Scientist: The target is orotate phosphoribosyltransferase: MPVNPEYRSRLLELIRREAVRLGEVKLSKGSTSPYYIDCRMVTTHPEGAFLLGEVILDMLEGMAVDAIGGPTLGADPIVGAVCYASYCRNRPLPGFIVRKAAKEHGLQKMIEGHLRPGANVVVVEDVLTTGGSVLEAIGEIVKAGGKVVQIIGIVDRLQGARERFEAAGHRFTPIFTKTDLGLQ

The starting minibinder is: VPYPDRNSPAGRELRARMYREFDEAMARYRARAREAGDPDDDSVELTPEDVRIVAAFFAYAAEFN

Folding the sequences together gives this model.
């Protein structure tokens, strides 16, 4: 299904303006990068939330989807935006959040929100690099009885995530790649 | 490759093994992320062996979801 081209274009410009930082930045492993992408500057932005909800719902049109979710924290605002937009369209799509693995005792609940066994699920994430965190979240979804039908990322940095998702049997559709942002 | 009936002893044993192997693959991934100094950073890759384990788990789950 075609995405609204005006909304997609506005989303690209917002990402370039708010999320991309050019110049040498230090990465967590001590290496450096000529840029940094912080998509939370868009996912917590009022226009960004609106555009993401509309763009992602357009991408899902015609698909049998029962829930949308993803790994905390990158997915959290995306899930909220899509849930809100889905209600506005009278086609409600419930959401859920996947916690990081780790938890001990007490409540060993990895899934927060609305996920039923047998549900067709879309998984979202803001920036994709290698895809490991998303694969971990998908494992928890599958253990809870969910069936992942699509992975959607806002920006794919082209660092191997697609290859790993496909090797694991999952369809991946990024909204943008780093190339769309003019980054090398 | 046929899976045993999931309610049989062999089926329950297979499910336990698939869950355990997946969890061990993720634990190795997270340990490598911690070793790299950023346990929440998604810059560390699953090894090719662990990708195969993860794929096998998802293929198994698709038969029984």
């Amino acid at each position: 299904m075609p995405v609204n081209p005006e909304y997609r274009s506005r989303l690209l410009e917002l990402i370039r303006r708010e999320a991309v930082r050019l110049g040498e930045v230090k990465l967590s492993k001590g290496s450096t990068s000529p840029y940094y992408i912080d998509c939370r500057m868009v996912t917590t932005h009022p226009e960004g939330a609106f555009l993401l909800g509309e763009v992602i719902l357009d991408m899902l049109e015609g698909m049998a989807v029962d829930a949308i979710g993803g790994p905390t924290l990158g997915a959290d605002p995306i899930v909220g935006a899509v849930c809100y937009a889905s209600y506005c369209r009278n086609r409600p799509l419930p959401g859920f959040i996947v916690r990081k693995a780790a938890k001990e005792h007490g409540l060993q609940k990895m899934i927060e929100g609305h996920l039923r066994p047998g549900a067709n699920v879309v998984v979202v994430e803001d920036v994709l690099t290698t895809g490991g965190s998303v694969l971990e979240a998908i494992g928890e979804i599958v253990k809870a009885g969910g069936k992942v039908v699509q992975i959607i990322g806002i920006v794919d940095r082209l660092q191997g995530a697609r290859e790993r998702f496909e090797a694991a049997g999952h369809r991946f559709t990024p909204i943008f790649t780093k190339t769309d942002l003019g980054l090398q | 490759v046929p899976y045993p009936d999931r309610n049989s002893p062999a089926g329950r044993e297979l499910r336990a093994r698939m869950y355990r192997e997946f969890d061990e693959a993720m634990a190795r991934y997270r340990a490598r992320a911690r070793e790299a100094g950023d346990p929440d950073d998604d810059s560390v890759e699953l090894t090719p062996e662990d990708v195969r384990i993860v794929a096998a788990f998802f293929a198994y789950a698709a038969e029984f979801n």

All structures and changes in binding discussed here are predicted, not measured.

The first step changes the binder's methionine 26 to alanine. Met26, in the first helix, rests against the target's Glu136. How does this affect affinity?

Colleague: It probably lowers it. Ala26 hardly reaches Glu136, so the long side chain likely supplies useful packing. We keep the start as the working design.

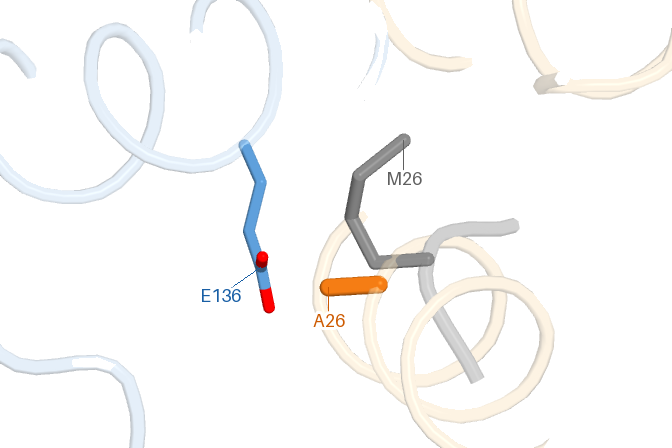
Methionine 26 to alanine beside Glu136, with the old side chain gray, the new one orange and target residues blue. The close-ups each come from a single predicted structure, whose polar contacts are dashed; a bond that most other predictions lack is treated as absent in the text.

Scientist: Next come alanine 36 to tryptophan, valine 51 to glutamate and phenylalanine 57 to tyrosine. Ala36 touches the target's Lys29; in the second helix, Val51 grazes Arg164 and Ala167, and Phe57 lies against Val142 and Lys143. Is the interaction reinforced?

Colleague: No, it is likely undermined. Trp36 adds contact with Ser28, Glu51 pairs with Arg164, and Tyr57 hydrogen-bonds to the Gly139 backbone but leaves Val142 and Lys143. The polar gains may not repay the lost packing, though no single substitution can be blamed.

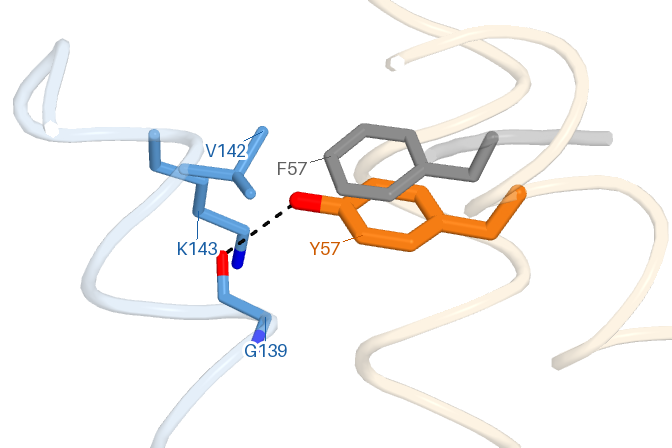
Phenylalanine 57 to tyrosine, with the target's Gly139, Val142 and Lys143.

Scientist: How would you categorise phenylalanine 22 to tyrosine, aspartate 38 to methionine and asparagine 65 to histidine together? Phe22 contacts the target's Gly139 and Lys143, while the loop residues Asp38 and Asn65 hydrogen-bond to Ser28 and the Gly146 backbone, respectively.

Colleague: As affinity-reducing, by prediction. Tyr22 keeps the same partners, but Met38 and His65 both lose those hydrogen bonds, which may explain the drop.

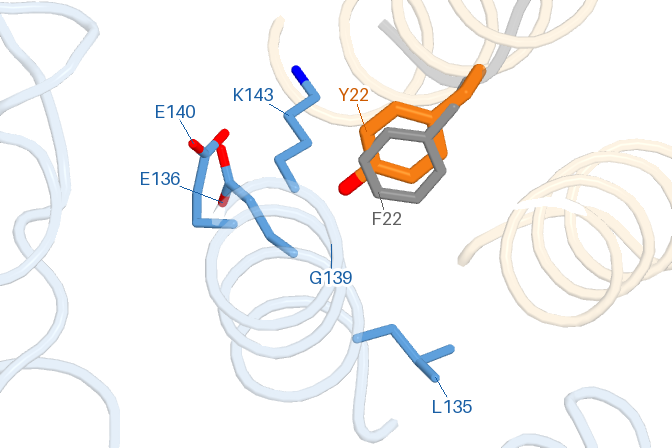
Phenylalanine 22 to tyrosine, with target residues including Gly139 and Lys143.

Scientist: Would aspartate 41 to glutamate, phenylalanine 58 to tyrosine and alanine 61 to serine destabilise the complex? Asp41 has no lasting contact, Phe58 sits among the target's Ile138, Gly139, Val142, Ala168 and His170, and Ala61 touches Val142.

Colleague: No, stability likely stays about the same. Glu41 remains free and Ser61 still meets Val142. Tyr58 trades Gly139 and Val142 for packing and a hydrogen bond to the backbone at Leu135, perhaps an even exchange. The working design is unchanged.

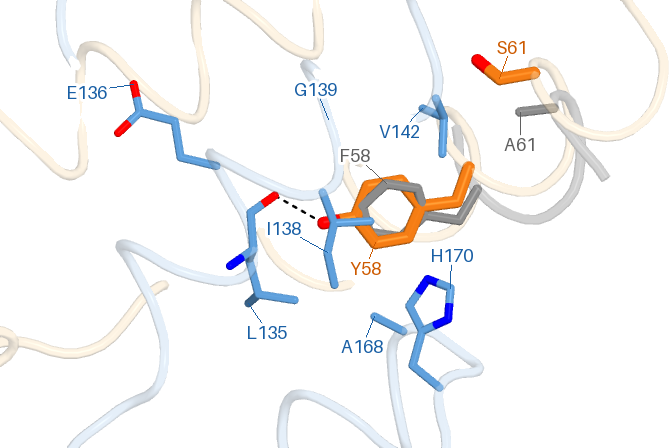
Phenylalanine 58 to tyrosine and alanine 61 to serine, near the target's Leu135, Ile138, Val142, Ala168 and His170.

Scientist: What does tyrosine 19 to tryptophan do to affinity? Tyr19 leans on the target's Lys143.

Colleague: It probably leaves it about unchanged. Trp19 leans on the same lysine, so either ring seems to serve. Tyr19 stays.

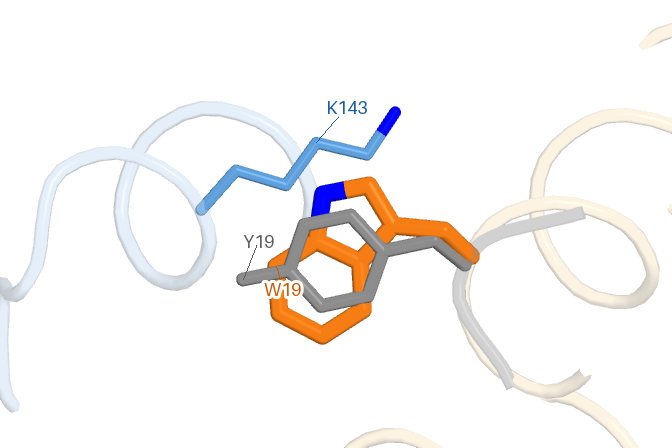
Tyrosine 19 to tryptophan, beside the target's Lys143.

Scientist: Asp23 forms a salt bridge with the target's Lys143 but lies near the negatively charged Glu140. Does aspartate 23 to asparagine reinforce the interaction?

Colleague: No, it likely weakens it. Asn23 removes the repulsion but offers Lys143 only a neutral hydrogen bond. The salt bridge seems worth more than the repulsion costs.

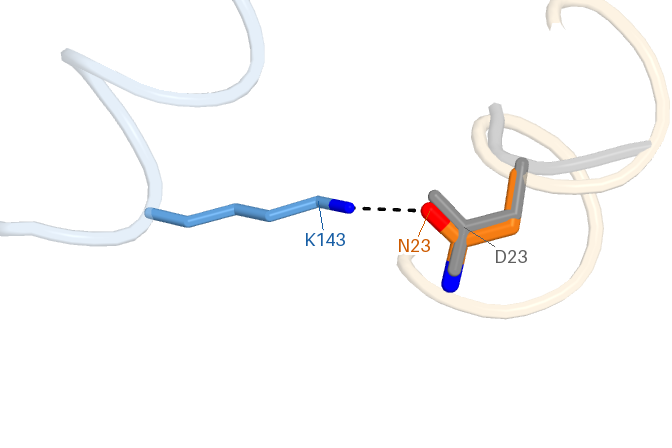
Aspartate 23 to asparagine, beside the target's Lys143.

Scientist: Categorise aspartate 42 to glycine. This loop residue hydrogen-bonds through its backbone to the target's Thr129 and Thr130, and also bonds to the backbone of Gly131, Gly132 and Ser133.

Colleague: It is predicted to be roughly affinity-neutral. Gly42 only brushes Thr129, Thr130 and Gln159, but the binder's Pro39 and Asp41 gain contacts around the target's Leu27 and Ser28. That rearrangement may compensate. Asp42 stays.

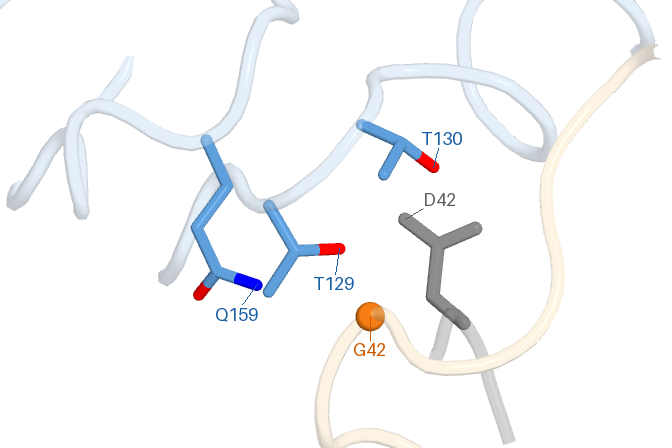
Aspartate 42 to glycine near the target's Thr129, Thr130 and Gln159, with the old binder laid onto the new pose.

Scientist: Would you expect tyrosine 29 to arginine to destabilise the complex? Tyr29 covers the target's Gly132 and hydrogen-bonds to the Ser133 backbone.

Colleague: No, the complex is likely stabilised, and this becomes the working design. Arg29 lies against both residues without that bond. Meanwhile the binder's Met26 reaches Leu135, and Asp42 gains hydrogen bonds with Thr130 and Ser133, so the benefit may come from neighbours settling better.

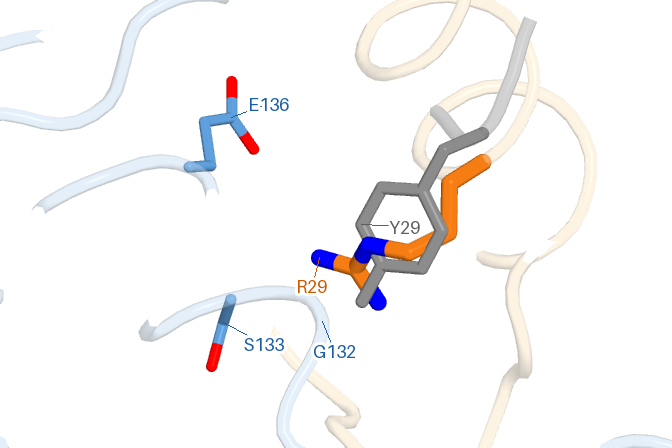
Tyrosine 29 to arginine, with the target's Gly132, Ser133 and Glu136.

Scientist: How does affinity respond to methionine 26 to glutamine, arginine 29 to serine and glutamate 45 to tryptophan? Met26 now contacts the target's Leu135 and Glu136, Arg29 contacts Gly132 and Ser133, and Glu45 touches Thr130 and pairs with Arg164.

Colleague: It probably falls sharply. No reliable bound arrangement emerges, so the new contacts are unknown. Disturbing three contact points at once may be too much.

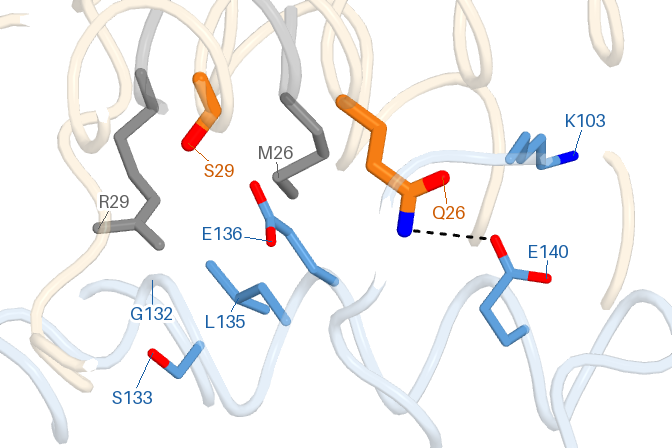
Methionine 26 to glutamine and arginine 29 to serine, with target residues including Gly132, Ser133, Leu135 and Glu136.

Scientist: Is the interaction reinforced by methionine 26 to phenylalanine, valine 51 to phenylalanine and alanine 55 to valine? Met26 has those same partners, Val51 now rests on the target's Arg164, and Ala55 skims Ala167 and Ala168.

Colleague: Yes, likely so, and all three enter the working design. Phe26 spans Gly132, Leu135 and Glu136, Phe51 covers Arg164 and Ala167, and Val55 remains marginal. The broad rings plausibly bury more of the target's helical surface, though their shares cannot be separated.

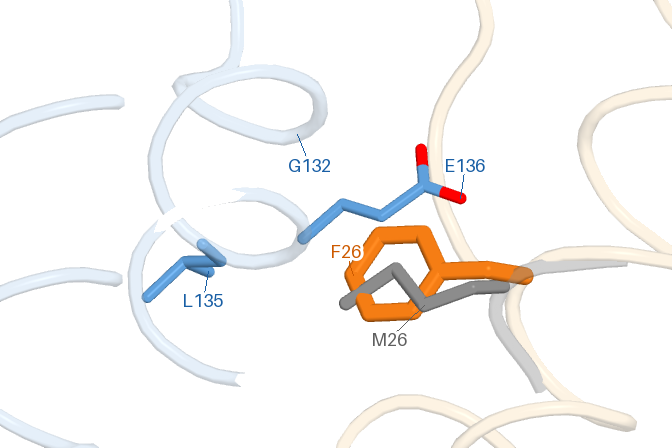
Methionine 26 to phenylalanine, with the target's Gly132, Leu135 and Glu136.

Scientist: Categorise valine 44 to isoleucine, glutamate 45 to proline and phenylalanine 64 to valine. Val44 grazes the target's Thr130, Glu45 contacts Thr130 and forms its Arg164 salt bridge, and Phe64 has no persistent partner.

Colleague: The set is predicted to be affinity-enhancing, and all three are carried forward. Ile44 reaches the target's Lys29, Pro45 keeps Thr130 but gives up the salt bridge, and Val64 stays clear. Added packing and a stiffer loop might outweigh the lost charge pair.

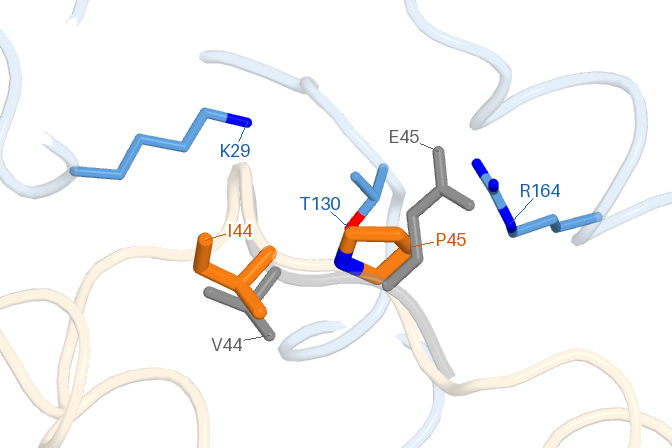
Glutamate 45 to proline and valine 44 to isoleucine, with the target's Lys29, Thr130 and Arg164.

Scientist: Would phenylalanine 22 to threonine destabilise the complex? Phe22 currently lies on the target's Glu136 and Gly139.

Colleague: Yes, it likely would. Thr22 holds no lasting contact, and the binder's Phe26 and Phe57 slip off Gly132 and Gly139. The ring probably both covers the target helix and supports its neighbours.

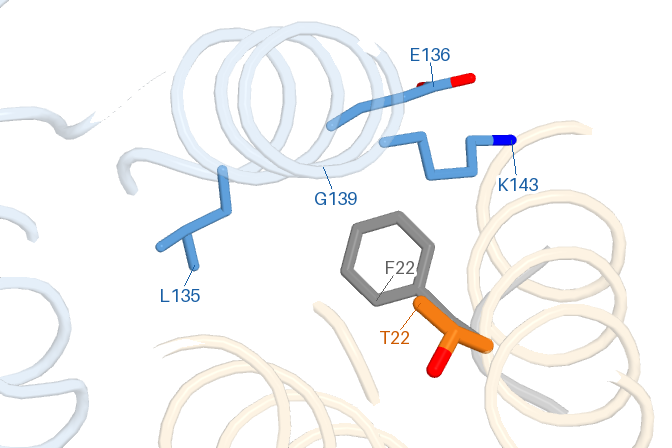
Phenylalanine 22 to threonine, with the target's Leu135, Glu136, Gly139 and Lys143.

Scientist: How does aspartate 42 to isoleucine change affinity? Asp42 now hydrogen-bonds to the target's Thr129, Thr130 and Ser133.

Colleague: It probably lowers it greatly. Of those bonds, Ile42 keeps only the backbone one to Thr130. A branched, nonpolar side chain likely fits this polar turn badly, whereas glycine, tolerated in the starting design, adds no bulk.

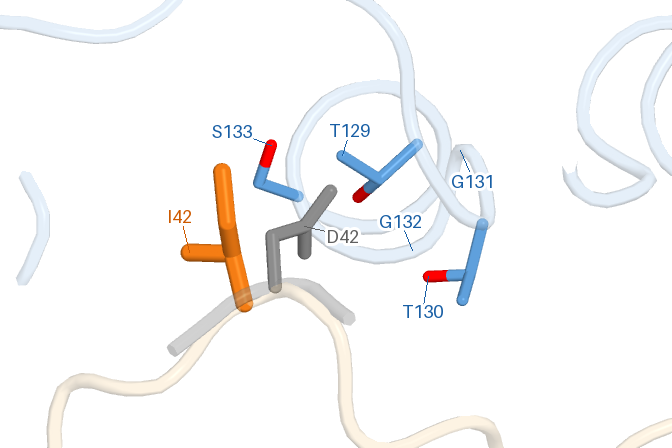
Aspartate 42 to isoleucine, with the target's Thr129 through Ser133.

Scientist: Do aspartate 42 to glutamine, phenylalanine 51 to lysine and phenylalanine 58 to arginine reinforce the interaction? Asp42 holds that turn, Phe51 covers the target's Arg164 and Ala167, and Phe58 nestles among Leu135, Ile138, Gly139, Ala168 and His170.

Colleague: No, it is likely severely undermined. The binder cannot be placed with confidence, so any explanation is tentative. Lysine could repel Arg164, arginine would bring charge into a largely nonpolar patch, and glutamine may be too long for the turn.

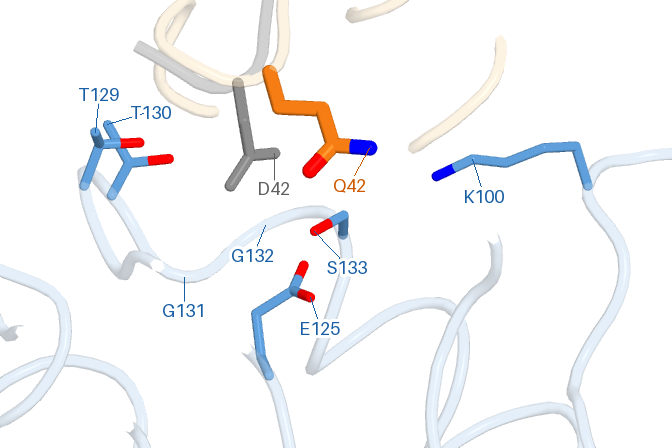
Aspartate 42 to glutamine near the target's Thr129 through Ser133, with the variant laid onto the earlier design's pose.

Scientist: Categorise aspartate 42 to phenylalanine, isoleucine 44 to threonine and alanine 61 to glutamate. Asp42 has the same bonds, Ile44 touches the target's Lys29, and Ala61 just brushes Val142.

Colleague: They are expected to be affinity-reducing. Phe42 loses the hydrogen bonds, Thr44 leaves Lys29, and Glu61 settles against Val142. Bulk at position 42 is again a suspect, though it is not isolated here.

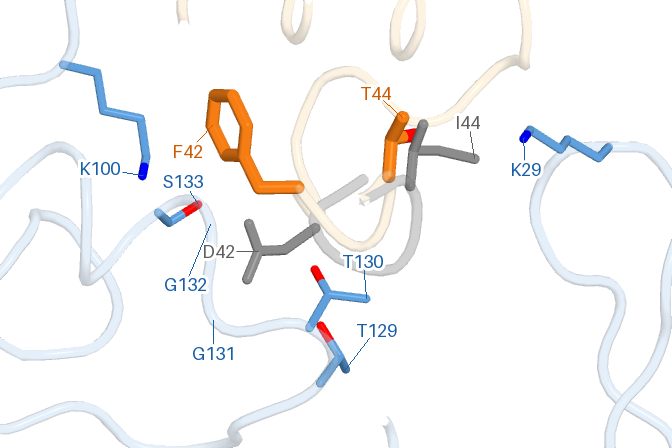
Aspartate 42 to phenylalanine and isoleucine 44 to threonine, with target residues including Lys29, Thr129 and Thr130.

Scientist: Which design comes out best?

Colleague: The one carrying Phe26, Arg29, Ile44, Pro45, Phe51, Val55 and Val64. It has a confidently modelled interface and is predicted to bind far better than the start: VPYPDRNSPAGRELRARMYREFDEAFARRRARAREAGDPDDDSIPLTPEDFRIVVAFFAYAAEVN

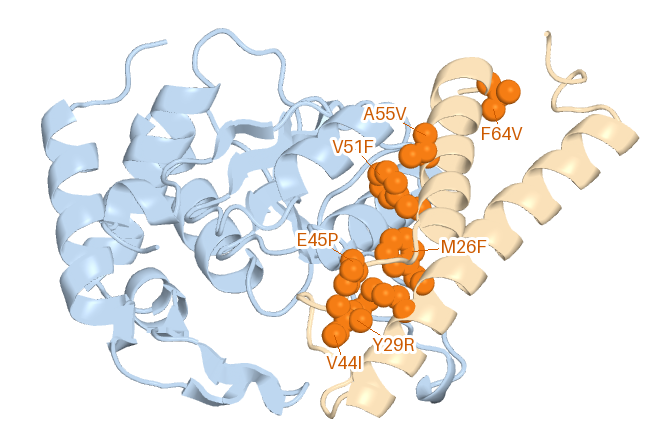
The final complex, with the target pale blue, the binder pale orange and side chains that differ from the start as orange spheres.

Scientist: So what does this target want from a binder?

Colleague: The predictions favor large nonpolar side chains, here phenylalanines at binder positions 22, 26, 51, 57 and 58, covering the target's helices from Gly132 to Lys143 and around Arg164 to Ala168. They favor an acid at 23 for Lys143, and aspartate at 42 for the Thr129 to Ser133 turn. Arginine is preferred to tyrosine at 29, perhaps indirectly, while Ile44 and Pro45 have support only as part of a set.

They argue against shrinking 22 or 26, neutralising 23, putting bulk at 42 and, less certainly, placing charges at 51 or 58.